The target, an NADPH oxidoreductase from Hexamita inflata (possibly one domain of it): MKTLVIVFHPKYSESVRNKMIIDQLQNRENVTVRIIQGPVDVQTERDVLKQFERIVFQYPVYWWAMPAVGKSYLETVVNTETEVLANKKIKIVQTLGSGRGGYGTRDMQVMKTIWEVITDFCRAKLEEQVFFYANDSAEVARKIATDLAK

The starting design, a 67-residue minibinder: MAKRRGNIVVDDWSDTAAEFLEYIRAYRRRRAEYRRLARARGIDPEEVPFVDDDEGEGERQIEALER

Here is the predicted structure of the unmutated complex.
């Protein structure tokens, strides 16, 4: 399955937790990674998205949501009336600044429900959503990366 | 600008979709060539992986195996 991993991060060079996962994807078959740090050319992104059967959106959680660059991407590339995500498999990976004990049920539900709504609206197929916590090990990152690569 | 490490591409908004996809196809061809040459020399490409970057490391790896 051809998978495109899109990472939303305003300054990826400073990322610790997203790099722990993404670095495991280097040289993996059927995986391509695009790291988006700012505005994109909308038509270019739509043409790229068409080439992949599975899209992964990965980002650090800022204020219970994606970074501003990710929101802008959705508002310009995805949530227009084009069907760029229709019938694709969508996987969500959210990296968190605190350990597992730092998040309550309501926090986790807020971060997950938004994607259920978005993917239903886009007629996409949402896979199990994944969280990577601040105190998670490199082994956990490797398991996530294996799931991204299939 | 061209922050590329094999199949991982950082910020390529100056490229067209065609240029981006051609880069990925070219990377896969170089990786496949490296792996073929490595195996012919008795080198396990899972233990000595292809390192393709903007600084030509992948090309140097292939050249070393051809000599």
């Amino acid at each position: 399955m051809k998978t495109l991993v899109i990472v939303f991060h305003p300054k990826y060079s400073e990322s610790v937790r997203n790099k722990m996962i993404i670095d495991q994807l280097q040289n993996r078959e059927n995986v391509t990674v695009r790291i988006i740090q700012g505005p994109v050319d909308v038509q270019t992104e739509r043409d790229v998205l068409k080439q992949f059967e599975r899209i992964v959106f990965q980002y650090p959680v800022y204020w219970w949501a994606m970074p501003a660059v990710g929101k802008s991407y959705l508002e310009t590339v995805v949530n227009t009336e084009t069907e760029v995500l229709a019938n694709k498999k969508i996987k969500i990976v959210q990296t968190l600044g605190s350990g597992r004990g730092g998040y309550g049920t309501r926090d986790m539900q807020v971060m997950k429900t938004i994607w259920e709504v978005i993917t239903d609206f886009c007629r996409a197929k949402l896979e199990e959503q994944v969280f990577f916590y601040a105190n998670d090990s490199a082994e956990v990152a490797r398991k996530i990366a294996t799931d991204l690569a299939k | 600008m061209a922050k590329r490490r094999g199949n991982i591409v950082v910020d390529d908004w100056s490229d067209t979709a065609a240029e981006f996809l051609e880069y990925i196809r070219a990377y896969r061809r170089r990786r496949a060539e490296y792996r073929r040459l490595a195996r012919a020399r008795g080198i396990d490409p899972e233990e000595v992986p292809f390192v393709d970057d903007d600084e030509g490391e992948g090309e140097r790896q292939i050249e070393a195996l051809e000599r």

The site centers on a target strand running from V31 to I36, flanked by the loop around N27 and by helices carrying I22, D47, V48 and Q51. The binder lays its short strand, I8 to V10, alongside the target's strand and rests its first helix on the neighboring surface. All structures and effects here come from computation, not from experiment. Each round mutates the current lead, the best design so far, and is compared with it.

What happens when I8V in the binder's strand is combined with A17S in its first helix?

The design is far less likely to bind, by the model. I8 packs against the target's I22, Q26 and V33, and A17 against its D47, but the variant has no reliable placement. Valine shortens one nonpolar contact and serine makes the other polar; either could be responsible.

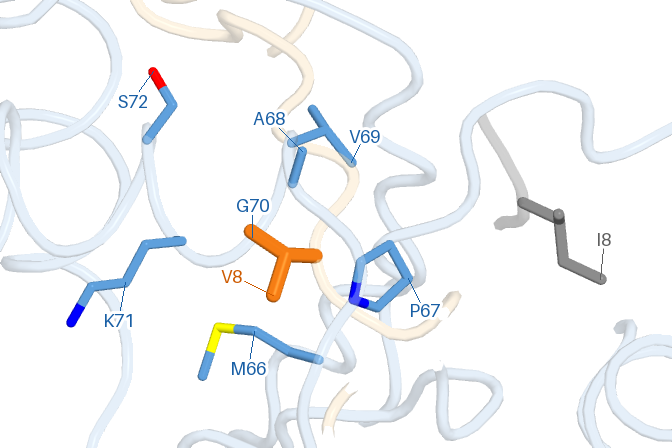
I8V overlaid on the earlier design's pose, with target residues M66 to S72 drawn; old side chains are gray, new ones orange and target residues blue. Throughout, dashed lines are the polar contacts of just the one model drawn; the text follows the consensus of the predictions, so the two can differ.

How does R5E fare in the loop before the binder's strand?

It is predicted to be strongly deleterious. R5 forms a salt bridge with the target's D23, and with glutamate the model cannot settle on a pose. The likely reason is that the charge reversal turns attraction into repulsion.

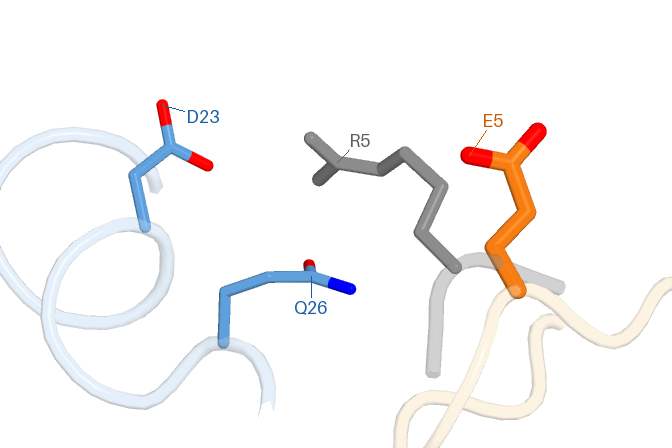
R5E beside the target's D23 and Q26.

What about D11P, just after the strand?

By the model, binding becomes much less likely. D11 hydrogen-bonds to the target's Q37 and pairs backbone to backbone with its I35. Proline lacks an amide hydrogen and restricts the backbone, so it may disrupt that pairing. No dependable complex emerges.

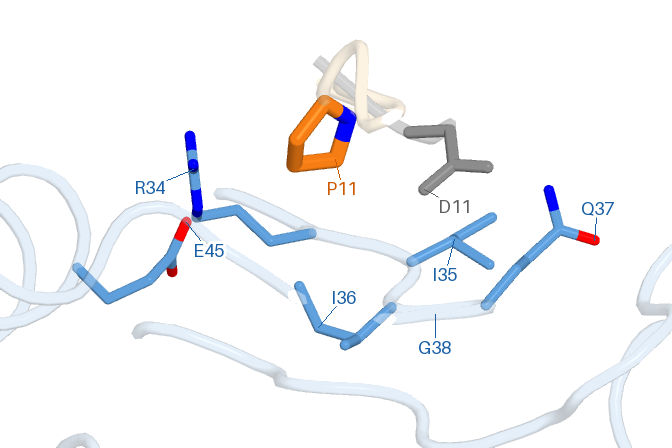
D11P with the target's R34 to G38 and E45.

What does F20Y do in the first helix?

This mutation is predicted to be deleterious. F20 lies against the target's T32, R34 and V48, whereas the tyrosine variant's position is uncertain. The added hydroxyl may need room or a polar partner that this patch does not offer.

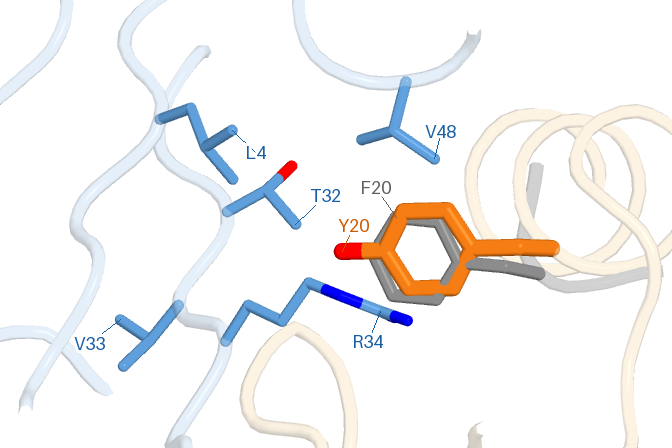
F20Y among the target's T32, R34 and V48.

How does W13P turn out, in the loop leading to that helix?

The variant is more likely to bind, by the model, and becomes the current lead. Tryptophan packs on the target's P39, which proline only grazes. Elsewhere, the binder's M1 now meets the target's Y12 and its D11 meets I36, while its R31 loses a salt bridge to E29. The local contact does not explain the gain; proline may stiffen the loop in a useful shape.

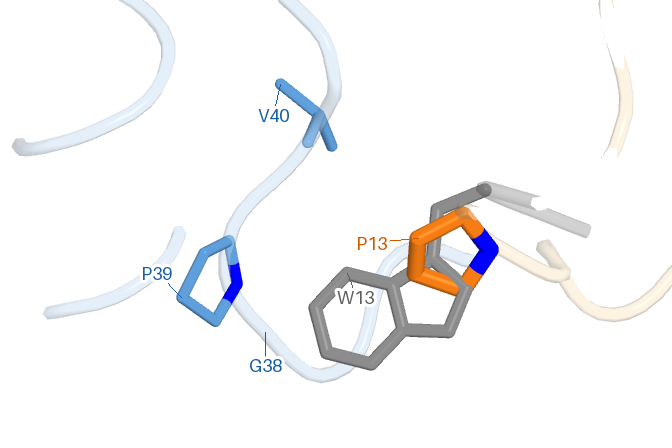
W13P next to the target's G38, P39 and V40.

What comes of R25M in the first helix?

A strongly deleterious effect is predicted, with no clear docking position. R25 only brushes the target's M1, so its contacts do not account for this. The arginine may instead support the binder's own fold or charge balance.

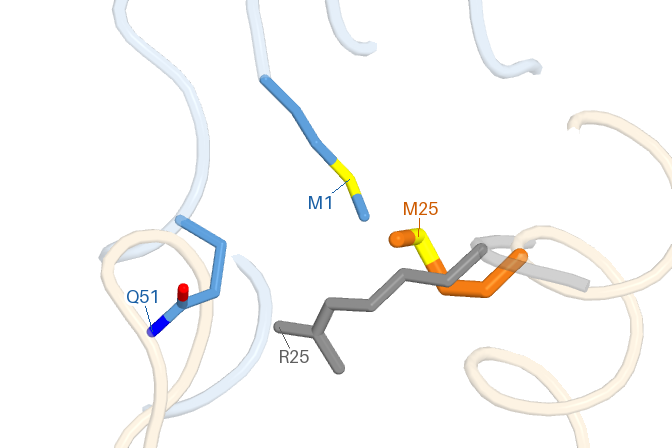
R25M overlaid on the earlier pose, near the target's M1 and Q51.

And the same substitution a turn further along, R28M?

The model makes this design far less likely to bind and cannot place it reliably. The binder's R28 hydrogen-bonds to the target's T32 in the starting design, but in the current lead it only skims the target's M1 and N30. Such light contact explains little, though methionine does remove the option of side-chain hydrogen bonding there.

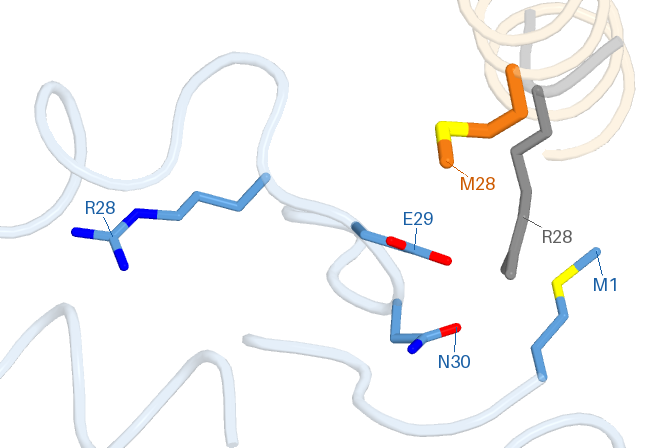
The binder's R28M overlaid on the earlier pose, with the target's M1, R28, E29 and N30.

What is the effect of V10L, at the end of the binder's strand?

It is predicted to be neutral, and the current lead keeps valine. Both side chains pack against the target's I35, which suggests that this contact accepts a slightly larger aliphatic group without profiting from it.

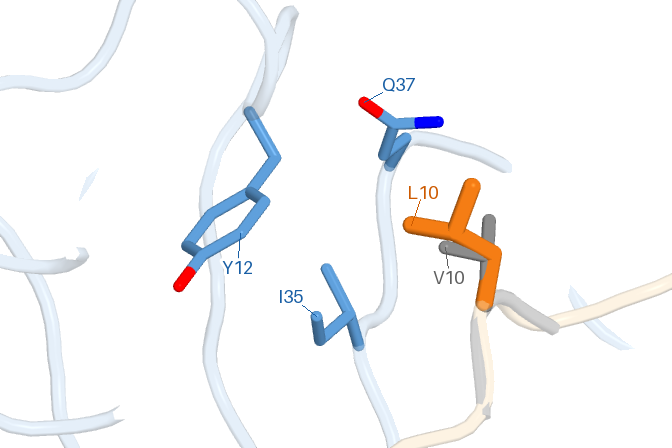
V10L with the target's Y12, I35 and Q37.

Where does Y27N, in the first helix, leave the design?

It is much less likely to bind, by the model. The binder's Y27 hydrogen-bonds to the target's N27, and the variant has no trustworthy pose. Asparagine can also form hydrogen bonds, but it is short and has no ring, so size or shape may be what is missing.

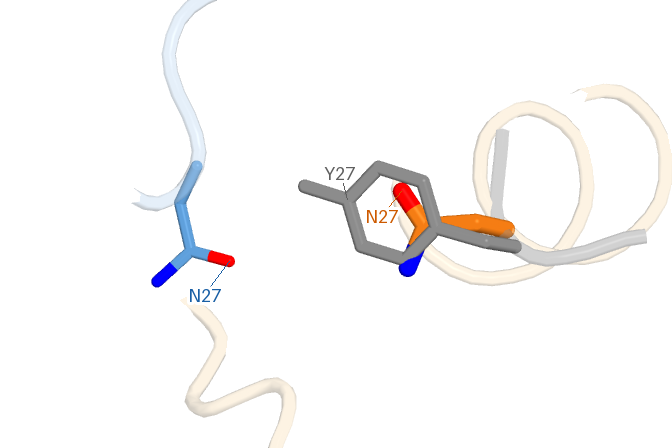
The binder's Y27N overlaid on the earlier pose, beside the target's N27.

What follows from I24S, in the middle of that helix?

The mutation is predicted to be highly deleterious. I24 packs against the target's M1 and T32. Small, polar serine would probably leave a gap between helix and target, and the model no longer finds a convincing fit.

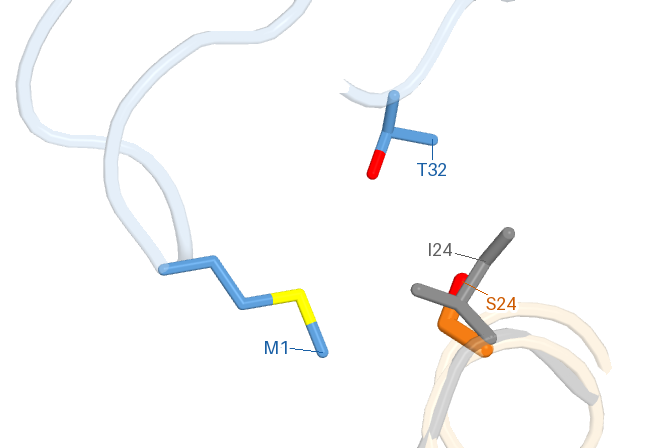
I24S overlaid on the earlier pose, with the target's M1 and T32.

How does the design respond to R31Y, further along the helix?

The change is predicted to be beneficial and joins W13P in the current lead. The binder's R31 hydrogen-bonds to the backbone of the target's N27 and leans on E29; tyrosine packs against N27 instead. The binder's R5 also gains packing on Q26, and its R28 a hydrogen bond to the backbone of the target's V31. A flat ring may seat the helix better on this loop than a flexible arginine does.

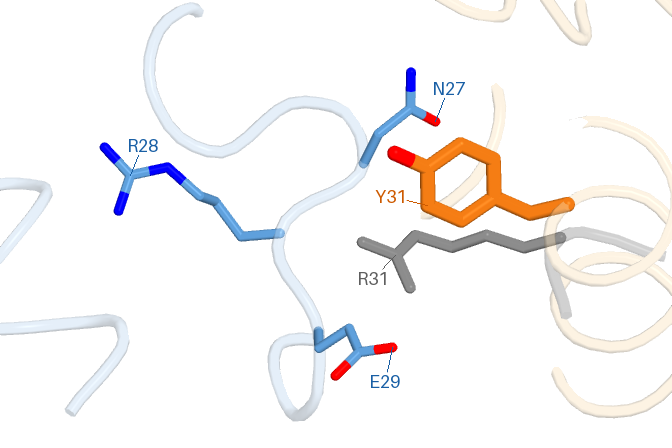
R31Y with the target's N27, R28 and E29.

What happens if the binder's position 13 changes again, with P13R?

Binding is far less likely, by the model, and the pose becomes uncertain. P13 makes only glancing contact with the target's P39 and D41, so little direct contact is at stake. The result fits the idea that proline shapes the loop, something a positive charge near D41 apparently cannot replace.

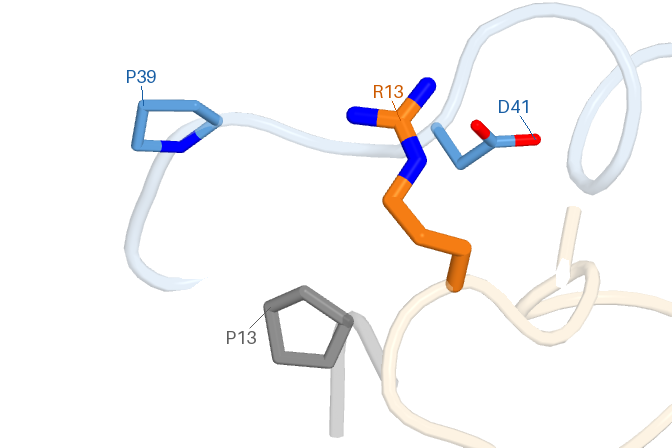
P13R overlaid on the earlier pose, near the target's P39 and D41.

How do V9D in the strand and Y27F in the helix fare together?

The pair is predicted to be strongly deleterious, leaving no reliable complex. V9 makes backbone hydrogen bonds with the target's V33 and I35, and aspartate is much less suited to strands than valine. Phenylalanine keeps the ring of the binder's Y27 but drops the hydroxyl that can bond to the target's N27. Their separate effects are unknown.

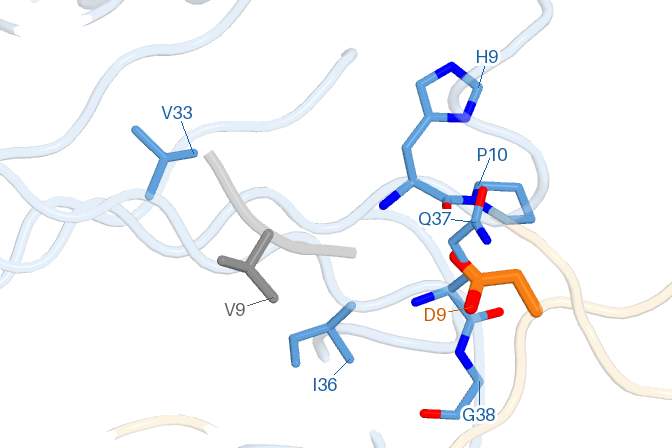
V9D overlaid on the earlier pose, with the target's H9, P10, V33 and I36 to G38.

What does D11Q do in the loop after the strand?

This design is much less likely to bind, by the model. In the current lead, D11 forms a salt bridge with the target's R34, pairs with the I35 backbone and packs on I36, though it sits near the like-charged E45. Glutamine removes both the attraction and the repulsion, and no firm pose results. These contacts alone do not settle why.

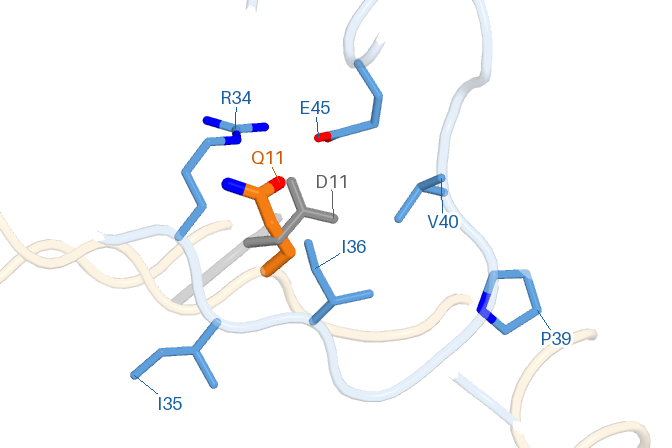
D11Q with the target's R34 to I36, P39, V40 and E45.

What about R28E together with Y31R, both in the first helix?

The combination is predicted to be deleterious. The binder's R28 hydrogen-bonds to the target's T32 and V31 backbone, while glutamate makes no lasting contact. Arginine at 31 trades tyrosine's packing on N27 for a bond to that residue's backbone and a salt bridge with E29. Nearby, the binder's Y27 shifts its bond to the N27 backbone. Both mutations may cost something, since one loses hydrogen bonds and the other undoes an earlier predicted gain.

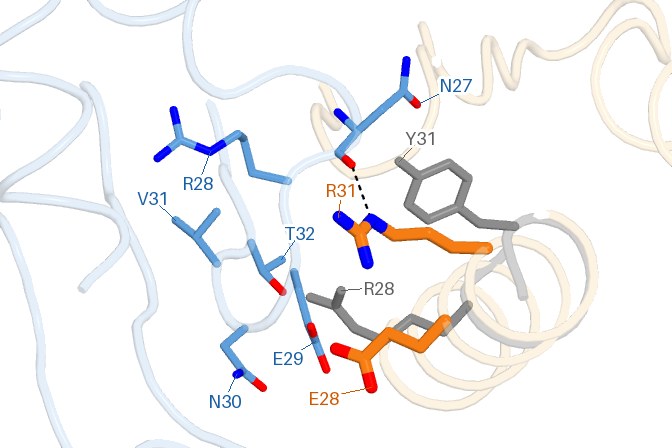
The binder's R28E and Y31R along the target's N27 to T32.

How does F50G turn out, in a loop far along the binder's chain?

The model rates it far less likely to bind and gives it no dependable position. F50 hydrogen-bonds to the target's N27 through its backbone, which glycine could also do in principle. The ring may therefore serve to hold that loop in place.

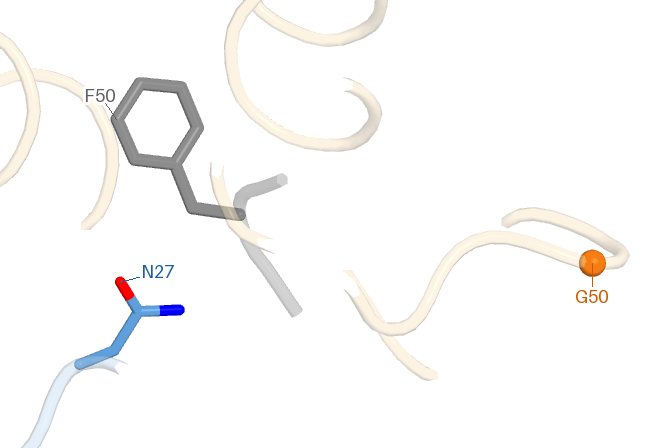
F50G overlaid on the earlier pose, next to the target's N27.

What is the result of F20N in the first helix?

It is predicted to be severely deleterious, and the variant fails to dock convincingly. Asparagine is too small and polar to mimic F20's packing on the target's T32, R34 and V48. Together with F20Y, this suggests that the patch prefers a large, wholly nonpolar side chain.

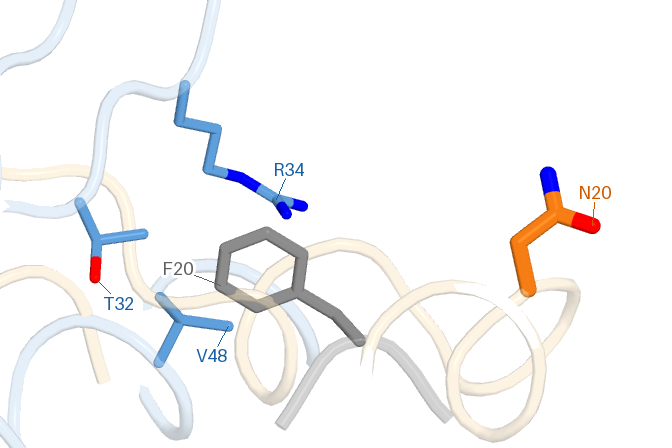
F20N overlaid on the earlier pose, with the target's T32, R34 and V48.

What happens when D11Q is paired with Y27H?

The design is more likely to bind, by the model, and both mutations enter the current lead. Q11 keeps the backbone bond to the target's I35 and the packing on I36, packs on R34 in place of the salt bridge, and brings no negative charge near E45. H27 gives up tyrosine's hydrogen bond and hardly meets the target's N27. The binder's N7 gains packing on N27 and a bond to the target's R28 backbone, and its L21 reaches F52, while its A17 leaves T44.

Since D11Q alone is predicted to be strongly deleterious, its effect appears to depend on histidine at 27. Y27H is untested alone, and the contacts do not explain the reversal. They do suggest that neither the R34 salt bridge nor the tyrosine's hydrogen bond is indispensable.

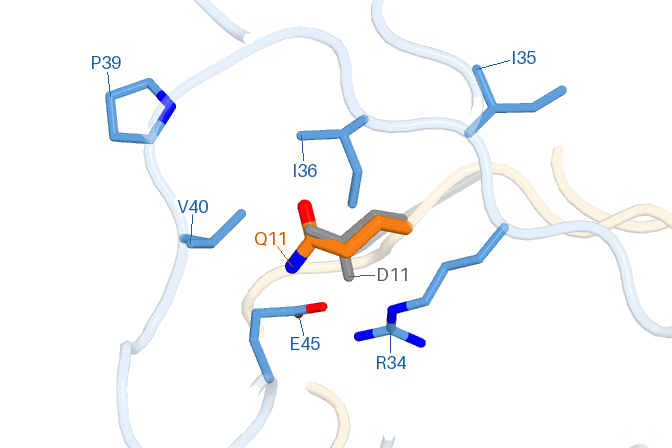
D11Q among the target's R34, I35, I36, P39, V40 and E45.

How do N7I, just before the strand, and F20L in the helix fare as a pair?

A strongly deleterious effect is predicted, with no credible pose. N7 hydrogen-bonds to the backbone of the target's L25, N27, R28 and V31, which isoleucine's side chain cannot do. Leucine remains nonpolar but offers less surface than F20 to T32, R34 and V48. Either loss could explain the outcome.

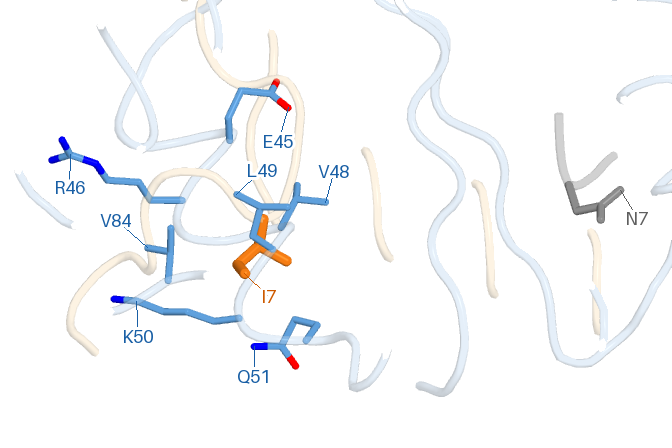
N7I overlaid on the earlier pose, with the target's E45, R46, V48 to Q51 and V84.

The best design overall carries D11Q, W13P, Y27H and R31Y, and by the model it is far more likely to bind than the starting design: MAKRRGNIVVQDPSDTAAEFLEYIRAHRRRYAEYRRLARARGIDPEEVPFVDDDEGEGERQIEALER

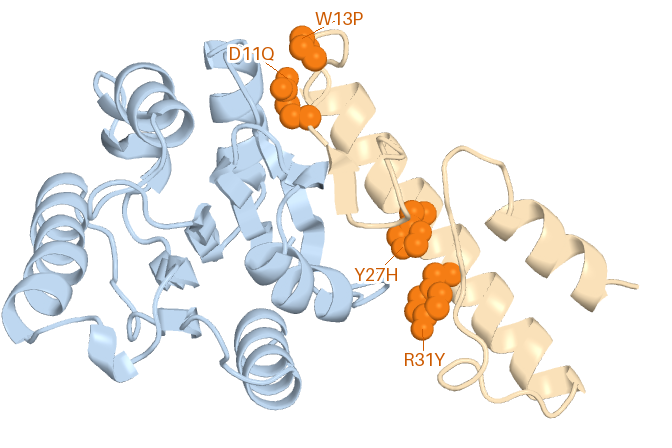
The whole final complex, with the target pale blue, the binder pale orange and the side chains that differ from the start as orange spheres.

So what does this target want from a binder?

The predictions favor backbone pairing with the target's V33 and I35, made by binder positions 7, 9 and 11. N7 ties into the backbone of the adjacent target loop, I8 covers I22 and V33, and valine or leucine at 10 rests on I35. The support for N7, I8 and V9 comes from their contacts and from paired mutations only. Proline is disfavored at 11, yet it is the best residue tried at 13.

On the binder's helix, the predictions favor phenylalanine at 20 and isoleucine at 24, packing around the target's T32, with L21 against Q51 and F52. Toward the target's N27 loop, they favor arginine at 28 for hydrogen bonding and tyrosine at 31 for packing. Histidine at 27 and glutamine at 11 are supported only as a pair.

The changes to avoid, by the model, are an acid in place of the binder's R5, polar side chains at 20 or 24, asparagine at 27, and methionine at 25 or 28. Glycine in place of F50 is also disfavored, so even a side chain with little direct contact may be worth keeping.